The target is a cupin type-2 domain-containing protein from Dikarya, or possibly one domain of it. Its sequence: MSSKQVHVVKSTSIQASSSGQTDGMTRMPAITNLASICSSIMLASPHSASAVHHHGAQDTIVYAVRGQGAVVSEGGKKRQELKQGDFALIPAYQEHQEVNDGDEEVEWVIVRSGGEPEVVNLEGWGKS

The site spans several strands, neighbouring loops and a short helical stretch. The starting design is a 63-residue minibinder that meets it with two helices: VSVPYLRNLIRRLHRRYASLKRAGKHKSPEGKAVNAALVKASLAKWQLRRRLEAAGIDAESYQ

Folding the sequences together gives this model.
């Protein structure tokens, strides 16, 4: 880009990554490698759960577009549900799982600090 | 192809994936193929819903 300008990504151009899709979840990058933040869409199948993971030094904001998913944290002891319209902040290095215990697909918009997503999957809570 | 059809396909694919995972086979060739199909169906459903809604069409009732 010759100068800083508004950049729009049309929904018709959004694709799923060819790799890194696991656990019944489909992650679709929207804005990456363009700024000091990045964004994506996550679709979680009914009855799915991610690995325990964190995002390194990246803070993550989640906006719940539809469905009733949850973030599990604190060694599996804390479950915080996201209803349509809710936001969550997942701080840097915070171990968590995204879960969908329901019968309907969950759709989240995800924004992270940093130009592209970082995911550090763990073998379990507290295991680096 | 419709949103309800894709929703039902996704549910079947995820149930199969979950069954393979319980058997320790989710990273086998079959598990990877089921997962790839699940990802493709999920994207297709998302794209279709957005297209129908942009046109003012109720995605759940469109056949």
């Amino acid at each position: 880009m010759s100068s800083k300008q508004v950049h729009v990504v049309k929904s018709t151009s959004i694709q799923a990554s060819s790799s890194g899709q696991t656990d019944g979840m489909t992650r679709m990058p929207a804005i990456t490698n363009l700024a000091s933040i990045c964004s994506s869409i996550m679709l979680a199948s009914p009855h799915s759960a991610s690995a325990v993971h964190h995002h390194g030094a990246q803070d993550t904001i989640v906006y719940a577009v539809r469905g009733q998913g949850a973030v599990v944290s604190e060694g599996g002891k804390k479950r915080q549900e996201l209803k349509q319209g809710d936001f969550a902040l997942i701080p840097a290095y915070q171990e968590h799982q995204e879960v969908n215990d329901g019968d309907e697909e969950v759709e989240w918009v995800i924004v992270r600090s940093g130009g592209e997503p970082e995911v550090v999957n763990l073998e379990g809570w507290g295991k680096s | 192809v419709s949103v309800p059809y894709l929703r039902n396909l996704i549910r079947r694919l995820h149930r199969r994936y979950a069954s393979l995972k319980r058997a320790g086979k989710h990273k086998s060739p079959e598990g990877k193929a089921v997962n790839a199909a699940l990802v493709k169906a999920s994207l297709a459903k998302w794209q279709l819903r957005r297209r129908l809604e942009a046109a003012g069409i109720d995605a759940e009732s469109y056949q």

All structures and binding outcomes here come from computation, not experiment. Every substitution is made in the binder, on the best design so far, called the template.

Round 1. With arginine 11 to histidine, the predicted association seems to deteriorate. On helix 1, Arg11 forms a salt bridge with target Glu104 and a hydrogen bond to the backbone of target Asp103. Histidine keeps neither, probably because it is shorter and mostly uncharged. Arg11 stays.

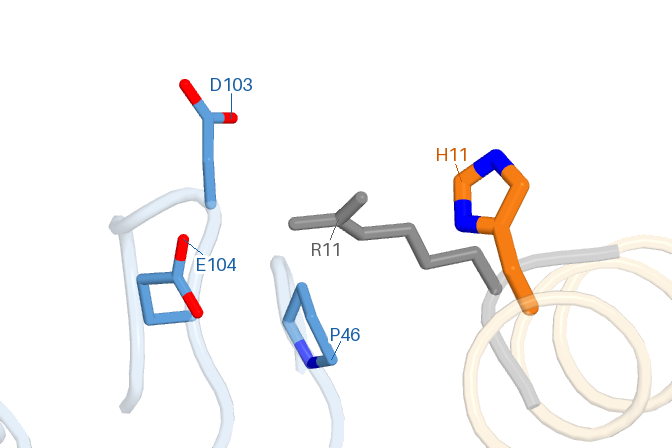
Arginine 11 (gray) to histidine (orange), with target Pro46, Asp103 and Glu104 in blue. These views use one predicted model apiece and draw its polar contacts as dashes; the text follows the consensus of the predictions, so the two can differ.

Round 2. After arginine 49 to valine, the modelled binder holds on about as tightly as the template does. This helix 2 substitution removes a positive charge beside target Arg66, but valine hardly reaches that residue. Binder Arg7 gains a salt bridge to target Glu104, while binder Gln47 loses its hydrogen bond to the target Ile14 backbone. The template is unchanged.

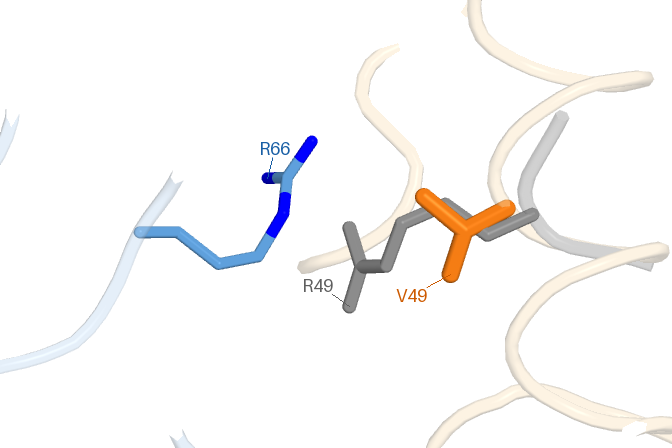
Arginine 49 to valine, with target Arg66.

Round 3. For the lysine 45 to glutamine variant, we'd expect binding on par with the template's. Helix 2 gives up its salt bridge to target Glu105. Again binder Gln47 loses its hydrogen bond and binder Arg7 pairs with target Glu104, which may compensate. Lys45 stays.

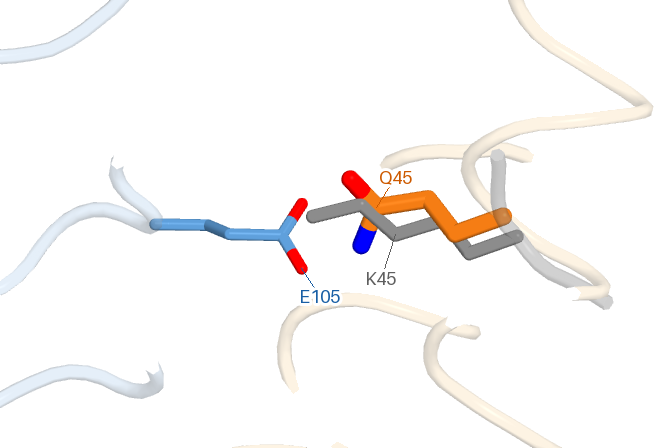
Lysine 45 to glutamine, with target Glu105.

Round 4. Changing arginine 49 to tryptophan is predicted to make binding much weaker. Like valine, tryptophan removes the like charge near target Arg66 and only grazes it. The bulky ring may be hard to accommodate, but the contacts do not explain so large a loss. Arg49 stays.

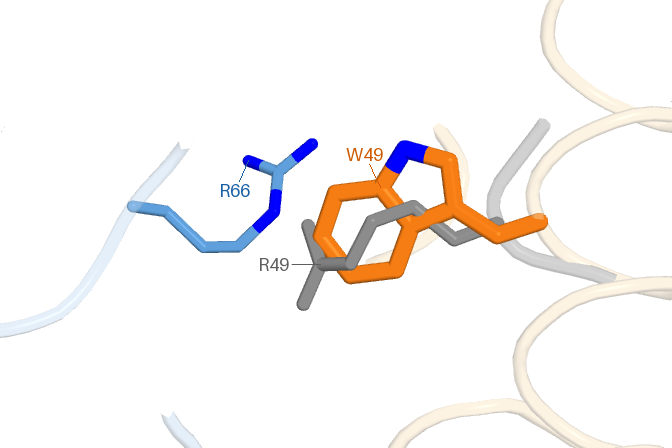
Arginine 49 to tryptophan, with target Arg66.

Round 5. The takeaway for histidine 14 to glycine: predicted binding improves. His14, on helix 1, rests against target Ser45 and Ser48 and hydrogen bonds to the target Pro46 backbone. Glycine makes little contact, but binder Ile10, Arg15 and Ala18 now engage target Pro46, Asp103 and His47, respectively. Removing the side chain plausibly lets the helix settle closer, outweighing losses that include the salt bridge from binder Lys21 to target Asp23. This becomes the template.

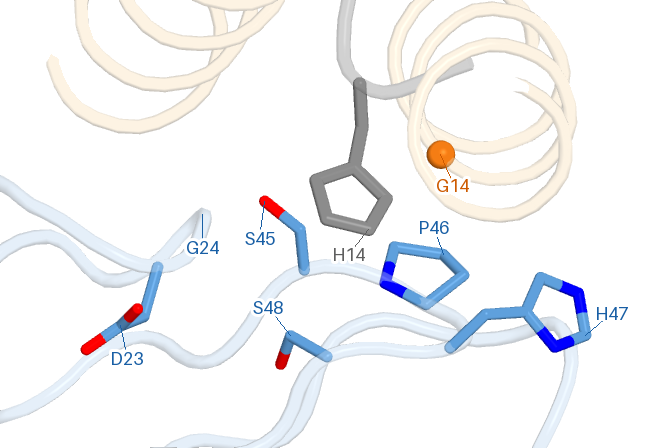
Histidine 14 to glycine, with target Ser45, Pro46, His47 and Ser48.

Round 6. With arginine 7 to tyrosine, the computed association seems to hold. Arg7, on helix 1, only brushes target Glu104, whereas tyrosine lies against it and forms a hydrogen bond. Binder Arg11 loses its salt bridge to the same glutamate, suggesting an even trade. The substitution is not kept.

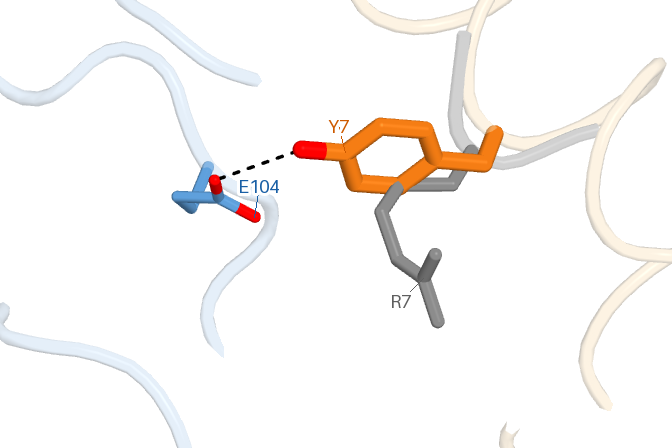
Arginine 7 to tyrosine, with target Glu104.

Round 7. After arginine 15 to glutamate, the binder is predicted to grip about as tightly as the template. Reversing this helix 1 charge removes the salt bridge to target Asp103 and leaves a faint contact with target His47, while binder Leu43 regains contact with target Gln15. The bridge appears dispensable, though Arg15 stays.

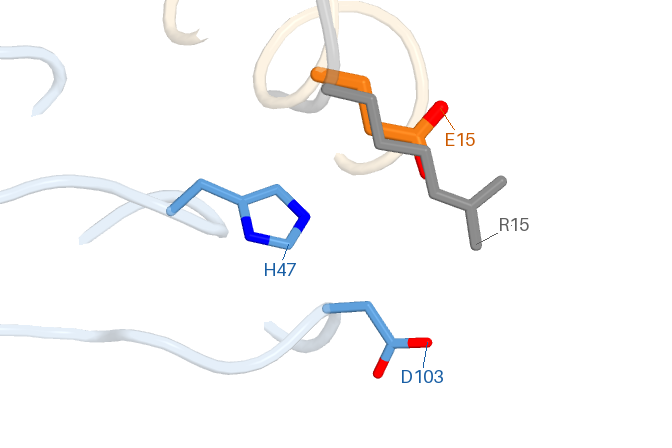
Arginine 15 to glutamate, with target His47 and Asp103.

Round 8. For arginine 51 to valine, we'd expect binding to match the template's. Both side chains merely skim target Thr12 from helix 2, so there is probably little to lose or gain. The template stands.

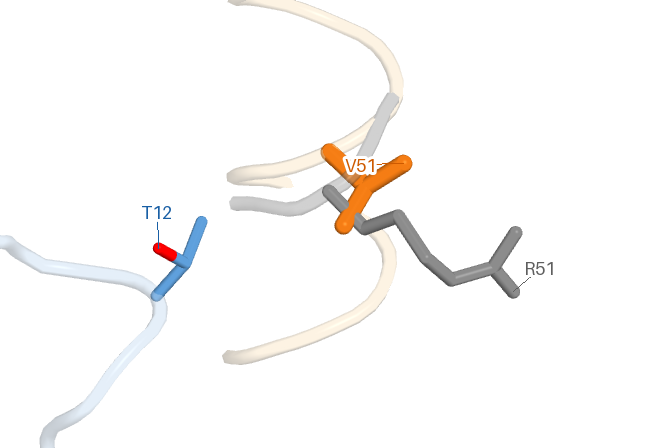
Arginine 51 to valine, with target Thr12.

Round 9. Changing valine 39 to lysine should leave predicted binding no different. Val39, on helix 2, sits against target Gln21 and Thr26; lysine makes only glancing contacts in that region. Binder Asn35 loses its hydrogen bond to the target Gln21 backbone, perhaps offset by binder Arg15 settling against target Asp103. Val39 stays.

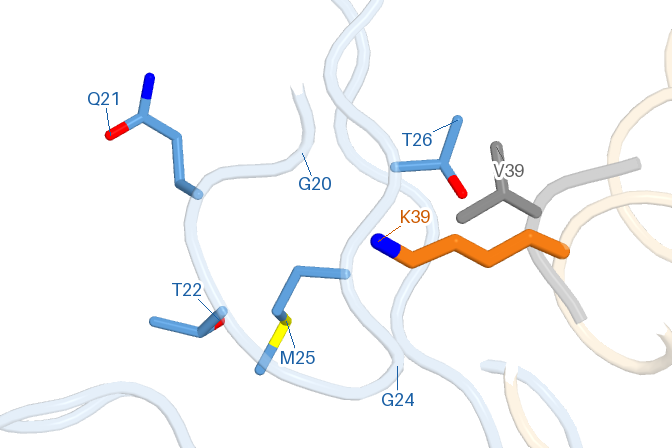
Valine 39 to lysine, with target Gln21, Thr22, Gly24, Met25 and Thr26.

Round 10. The takeaway for leucine 38 to valine: computed binding holds steady. Either side chain reaches target Ser45 from helix 2, so a smaller hydrophobic group seems sufficient. Nearby contacts shuffle, with binder Val39 trading target Gln21 for Gly24. Leu38 is retained.

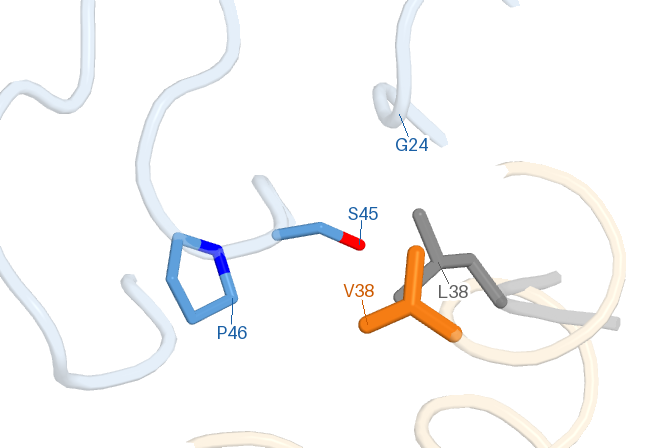
Leucine 38 to valine, with target Gly24, Ser45 and Pro46.

Round 11. With glycine 14 to threonine, the modelled association seems to deteriorate. Threonine scarcely engages target Ser45 and Pro46, and binder Ile10, Arg15 and Ala18 lose the contacts that came with glycine. This fits a side chain propping helix 1 away from the target. Gly14 stays.

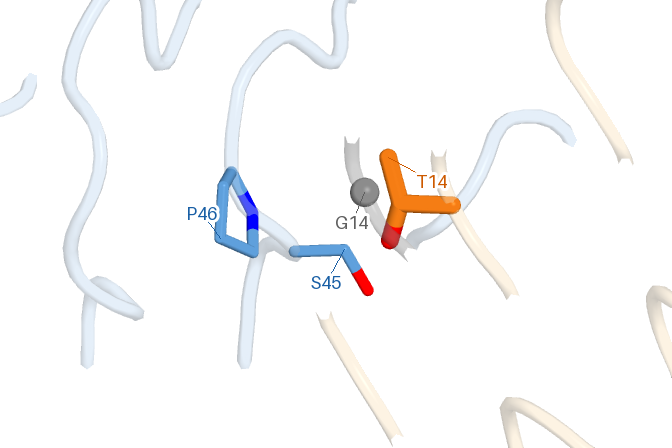
Glycine 14 to threonine, with target Ser45 and Pro46.

Round 12. After isoleucine 10 to valine, the predicted hold is about as tight as the template's. The shorter helix 1 side chain still meets the ring of target Pro46, apparently preserving the useful nonpolar contact. The template keeps Ile10.

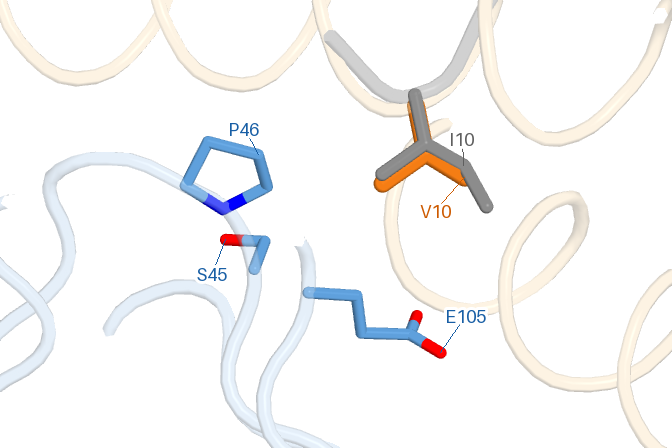
Isoleucine 10 to valine, with target Ser45, Pro46 and Glu105.

Round 13. For the leucine 43 to alanine variant, we'd expect stronger binding than the template's. On helix 2, the leucine is only loosely in touch with target Gln15, Ala16 and Met28. Alanine sits just as lightly by target Ala16 and Leu43, but binder Arg51 now rests on target Thr12. Trimming poorly used bulk may help the helix seat itself. Ala43 joins Gly14 in the template.

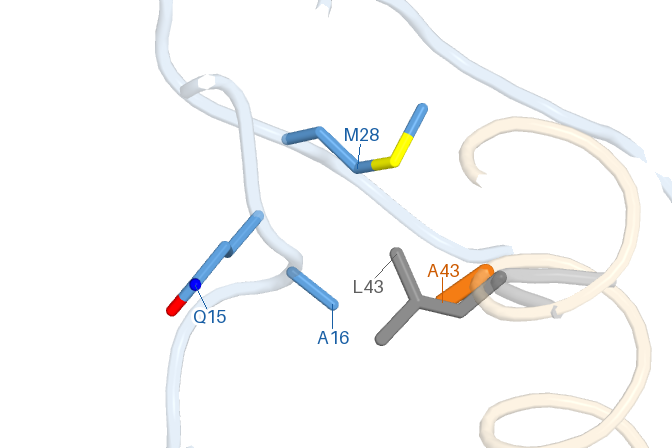
Leucine 43 to alanine, with target Gln15, Ala16 and Met28.

Round 14. Combining glycine 14 to tyrosine, leucine 38 to proline and arginine 51 to methionine is expected to make binding far weaker. Tyrosine contacts target Gly24, Ser45, His47 and Ser48, yet binder Ile10, Arg11 and Arg15 all lose packing. Pro38 gives up target Ser45, and Met51 only grazes target Thr12. Bulk at position 14 could displace helix 1, and proline could distort helix 2, but their effects cannot be separated. None is kept.

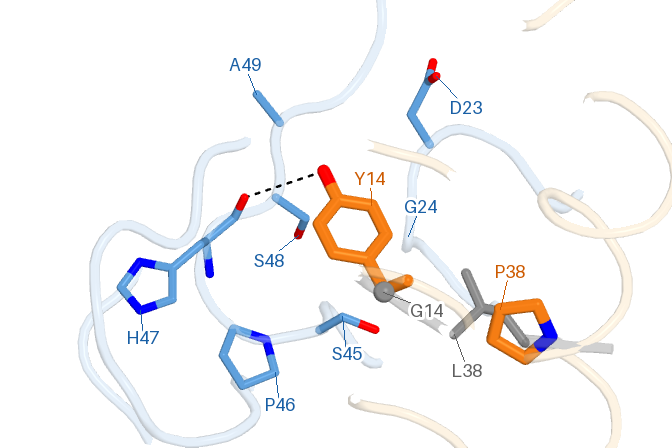
Glycine 14 to tyrosine and leucine 38 to proline, with the old binder overlaid on the new pose near target Gly24, Ser45, His47 and Ser48.

Round 15. The takeaway for glycine 14 to isoleucine: predicted binding deteriorates sharply. Isoleucine presses against target Ser45 and Pro46, but binder Ile10 loses target Pro46, and binder Arg11 loses its packing with target Asp103 and its salt bridge to target Glu104. Direct contact here again seems to come at the neighbours' expense. Gly14 stays.

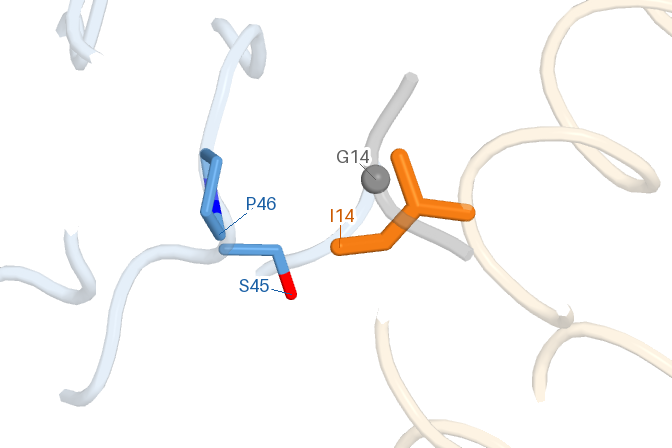
Glycine 14 to isoleucine, with target Ser45 and Pro46.

Round 16. With alanine 18 to asparagine, lysine 21 to tyrosine and serine 42 to methionine, the computed association seems to deteriorate greatly. On helix 1, Asn18 makes fuller contact with target His47, but Tyr21 loses the lysine's salt bridge to target Asp23 and hydrogen bond to the target Ala49 backbone. On helix 2, Met42 spreads over target Leu43, Ala44, Ser45 and Glu105, without the serine's hydrogen bond to that glutamate. Lost polar contacts may outweigh added packing, though no single substitution can be blamed. The template stands.

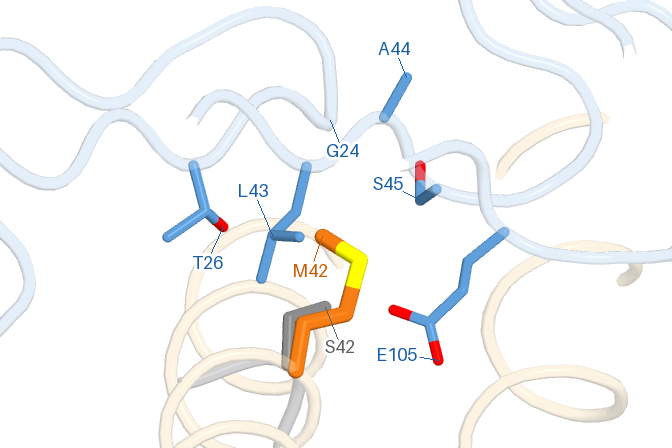
Serine 42 to methionine, with target Leu43, Ala44, Ser45 and Glu105.

Round 17. After tyrosine 17 to leucine, asparagine 35 to glutamine and tryptophan 46 to phenylalanine, the binder is predicted to hold on more tightly than the template. Leu17, on helix 1, largely relinquishes the tyrosine's contact with target Asp23. On helix 2, the longer Gln35 keeps the hydrogen bonds to the backbone of target Gln21, Asp23 and Gly24 and also reaches that of Met25.

Phe46 remains on the hydrophobic patch of target Ile14, Met28 and Ile41. It no longer covers target Ser11 and Leu43, and lies against target Glu107 instead of hydrogen bonding to it. Binder Ile10 gains contact with target Glu105, and binder Arg50 a hydrogen bond to target Ser11, while binder Arg51 loses its packing with target Thr12. Longer amide reach and a smaller ring may both help, but neither is tested alone. All three substitutions enter the template.

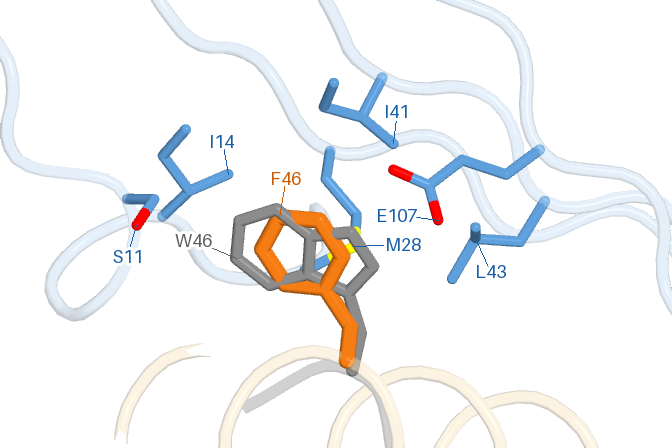
Tryptophan 46 to phenylalanine, with target Ser11, Ile14, Met28, Ile41, Leu43 and Glu107.

Round 18. For tyrosine 62 to asparagine, we'd expect binding level with the template's. This loop position has no lasting target contact with either side chain, which probably explains the indifference. Binder Arg50 exchanges its hydrogen bond to target Ser11 for a salt bridge to target Glu107. Tyr62 stays.

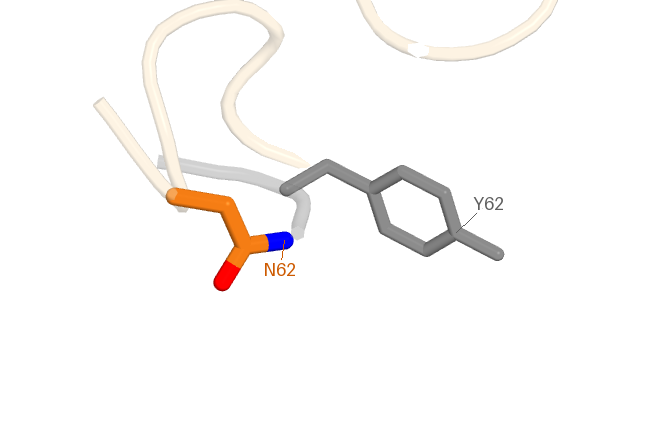
Tyrosine 62 to asparagine, with the old binder overlaid on the new pose and no target residue near enough to draw.

Round 19. Adding serine 19 to alanine, alanine 54 to glutamate and isoleucine 57 to leucine should make predicted binding no different. These positions lie on helix 1, helix 2 and a loop, respectively, and none steadily contacts the target beforehand. Afterwards only Glu54 brushes target Ser11 and Thr12, so they seem peripheral. None is carried forward.

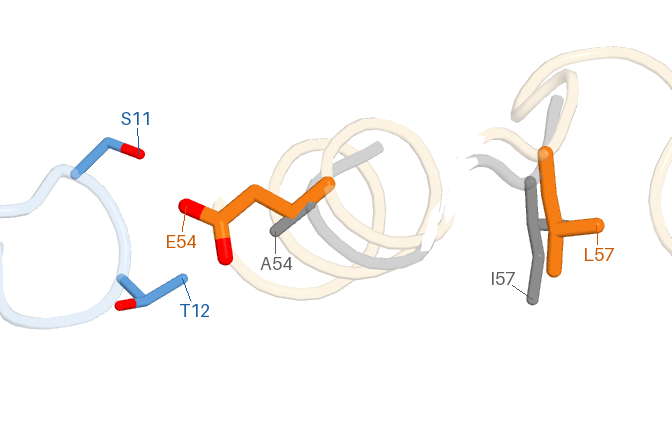
Alanine 54 to glutamate and isoleucine 57 to leucine, with target Ser11 and Thr12.

The best design is the round 17 template, carrying Gly14, Leu17, Gln35, Ala43 and Phe46. It is predicted to bind far better than the start, with a confidently modelled interface. Its sequence: VSVPYLRNLIRRLGRRLASLKRAGKHKSPEGKAVQAALVKASAAKFQLRRRLEAAGIDAESYQ

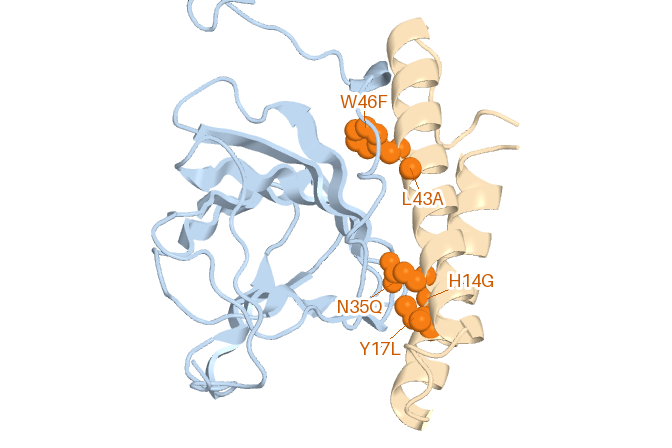
The final complex, with the target pale blue, the binder pale orange and side chains that differ from the start as orange spheres.

On helix 1, the predictions favor a close approach to the target around Pro46. Glycine at binder position 14 does better than histidine, threonine or isoleucine, despite making little contact itself. Around it, they favor a branched hydrophobic residue at position 10 and arginine at position 11, reaching target Asp103 and Glu104. Binder Lys21 pairs with target Asp23, though its value is never isolated.

On helix 2, the favored design places an aromatic ring at position 46 on target Ile14, Met28 and Ile41, a small alanine at 43, and an amide at 35 to bond with the target backbone between Gln21 and Met25. The support for Phe46 and Gln35 is joint, and shared with Leu17. A small polar serine at 42 bonds to target Glu105, and either leucine or valine serves at 38. The salt bridges from binder positions 15 and 45 each appear expendable.

The predictions argue against bulk at binder position 14, histidine at 11 and tryptophan at 49. Less directly, they caution against proline within helix 2 and against trading the polar contacts at 21 and 42 for larger, more hydrophobic side chains. Overall, they favor side chains that leave their neighbours room to reach the target.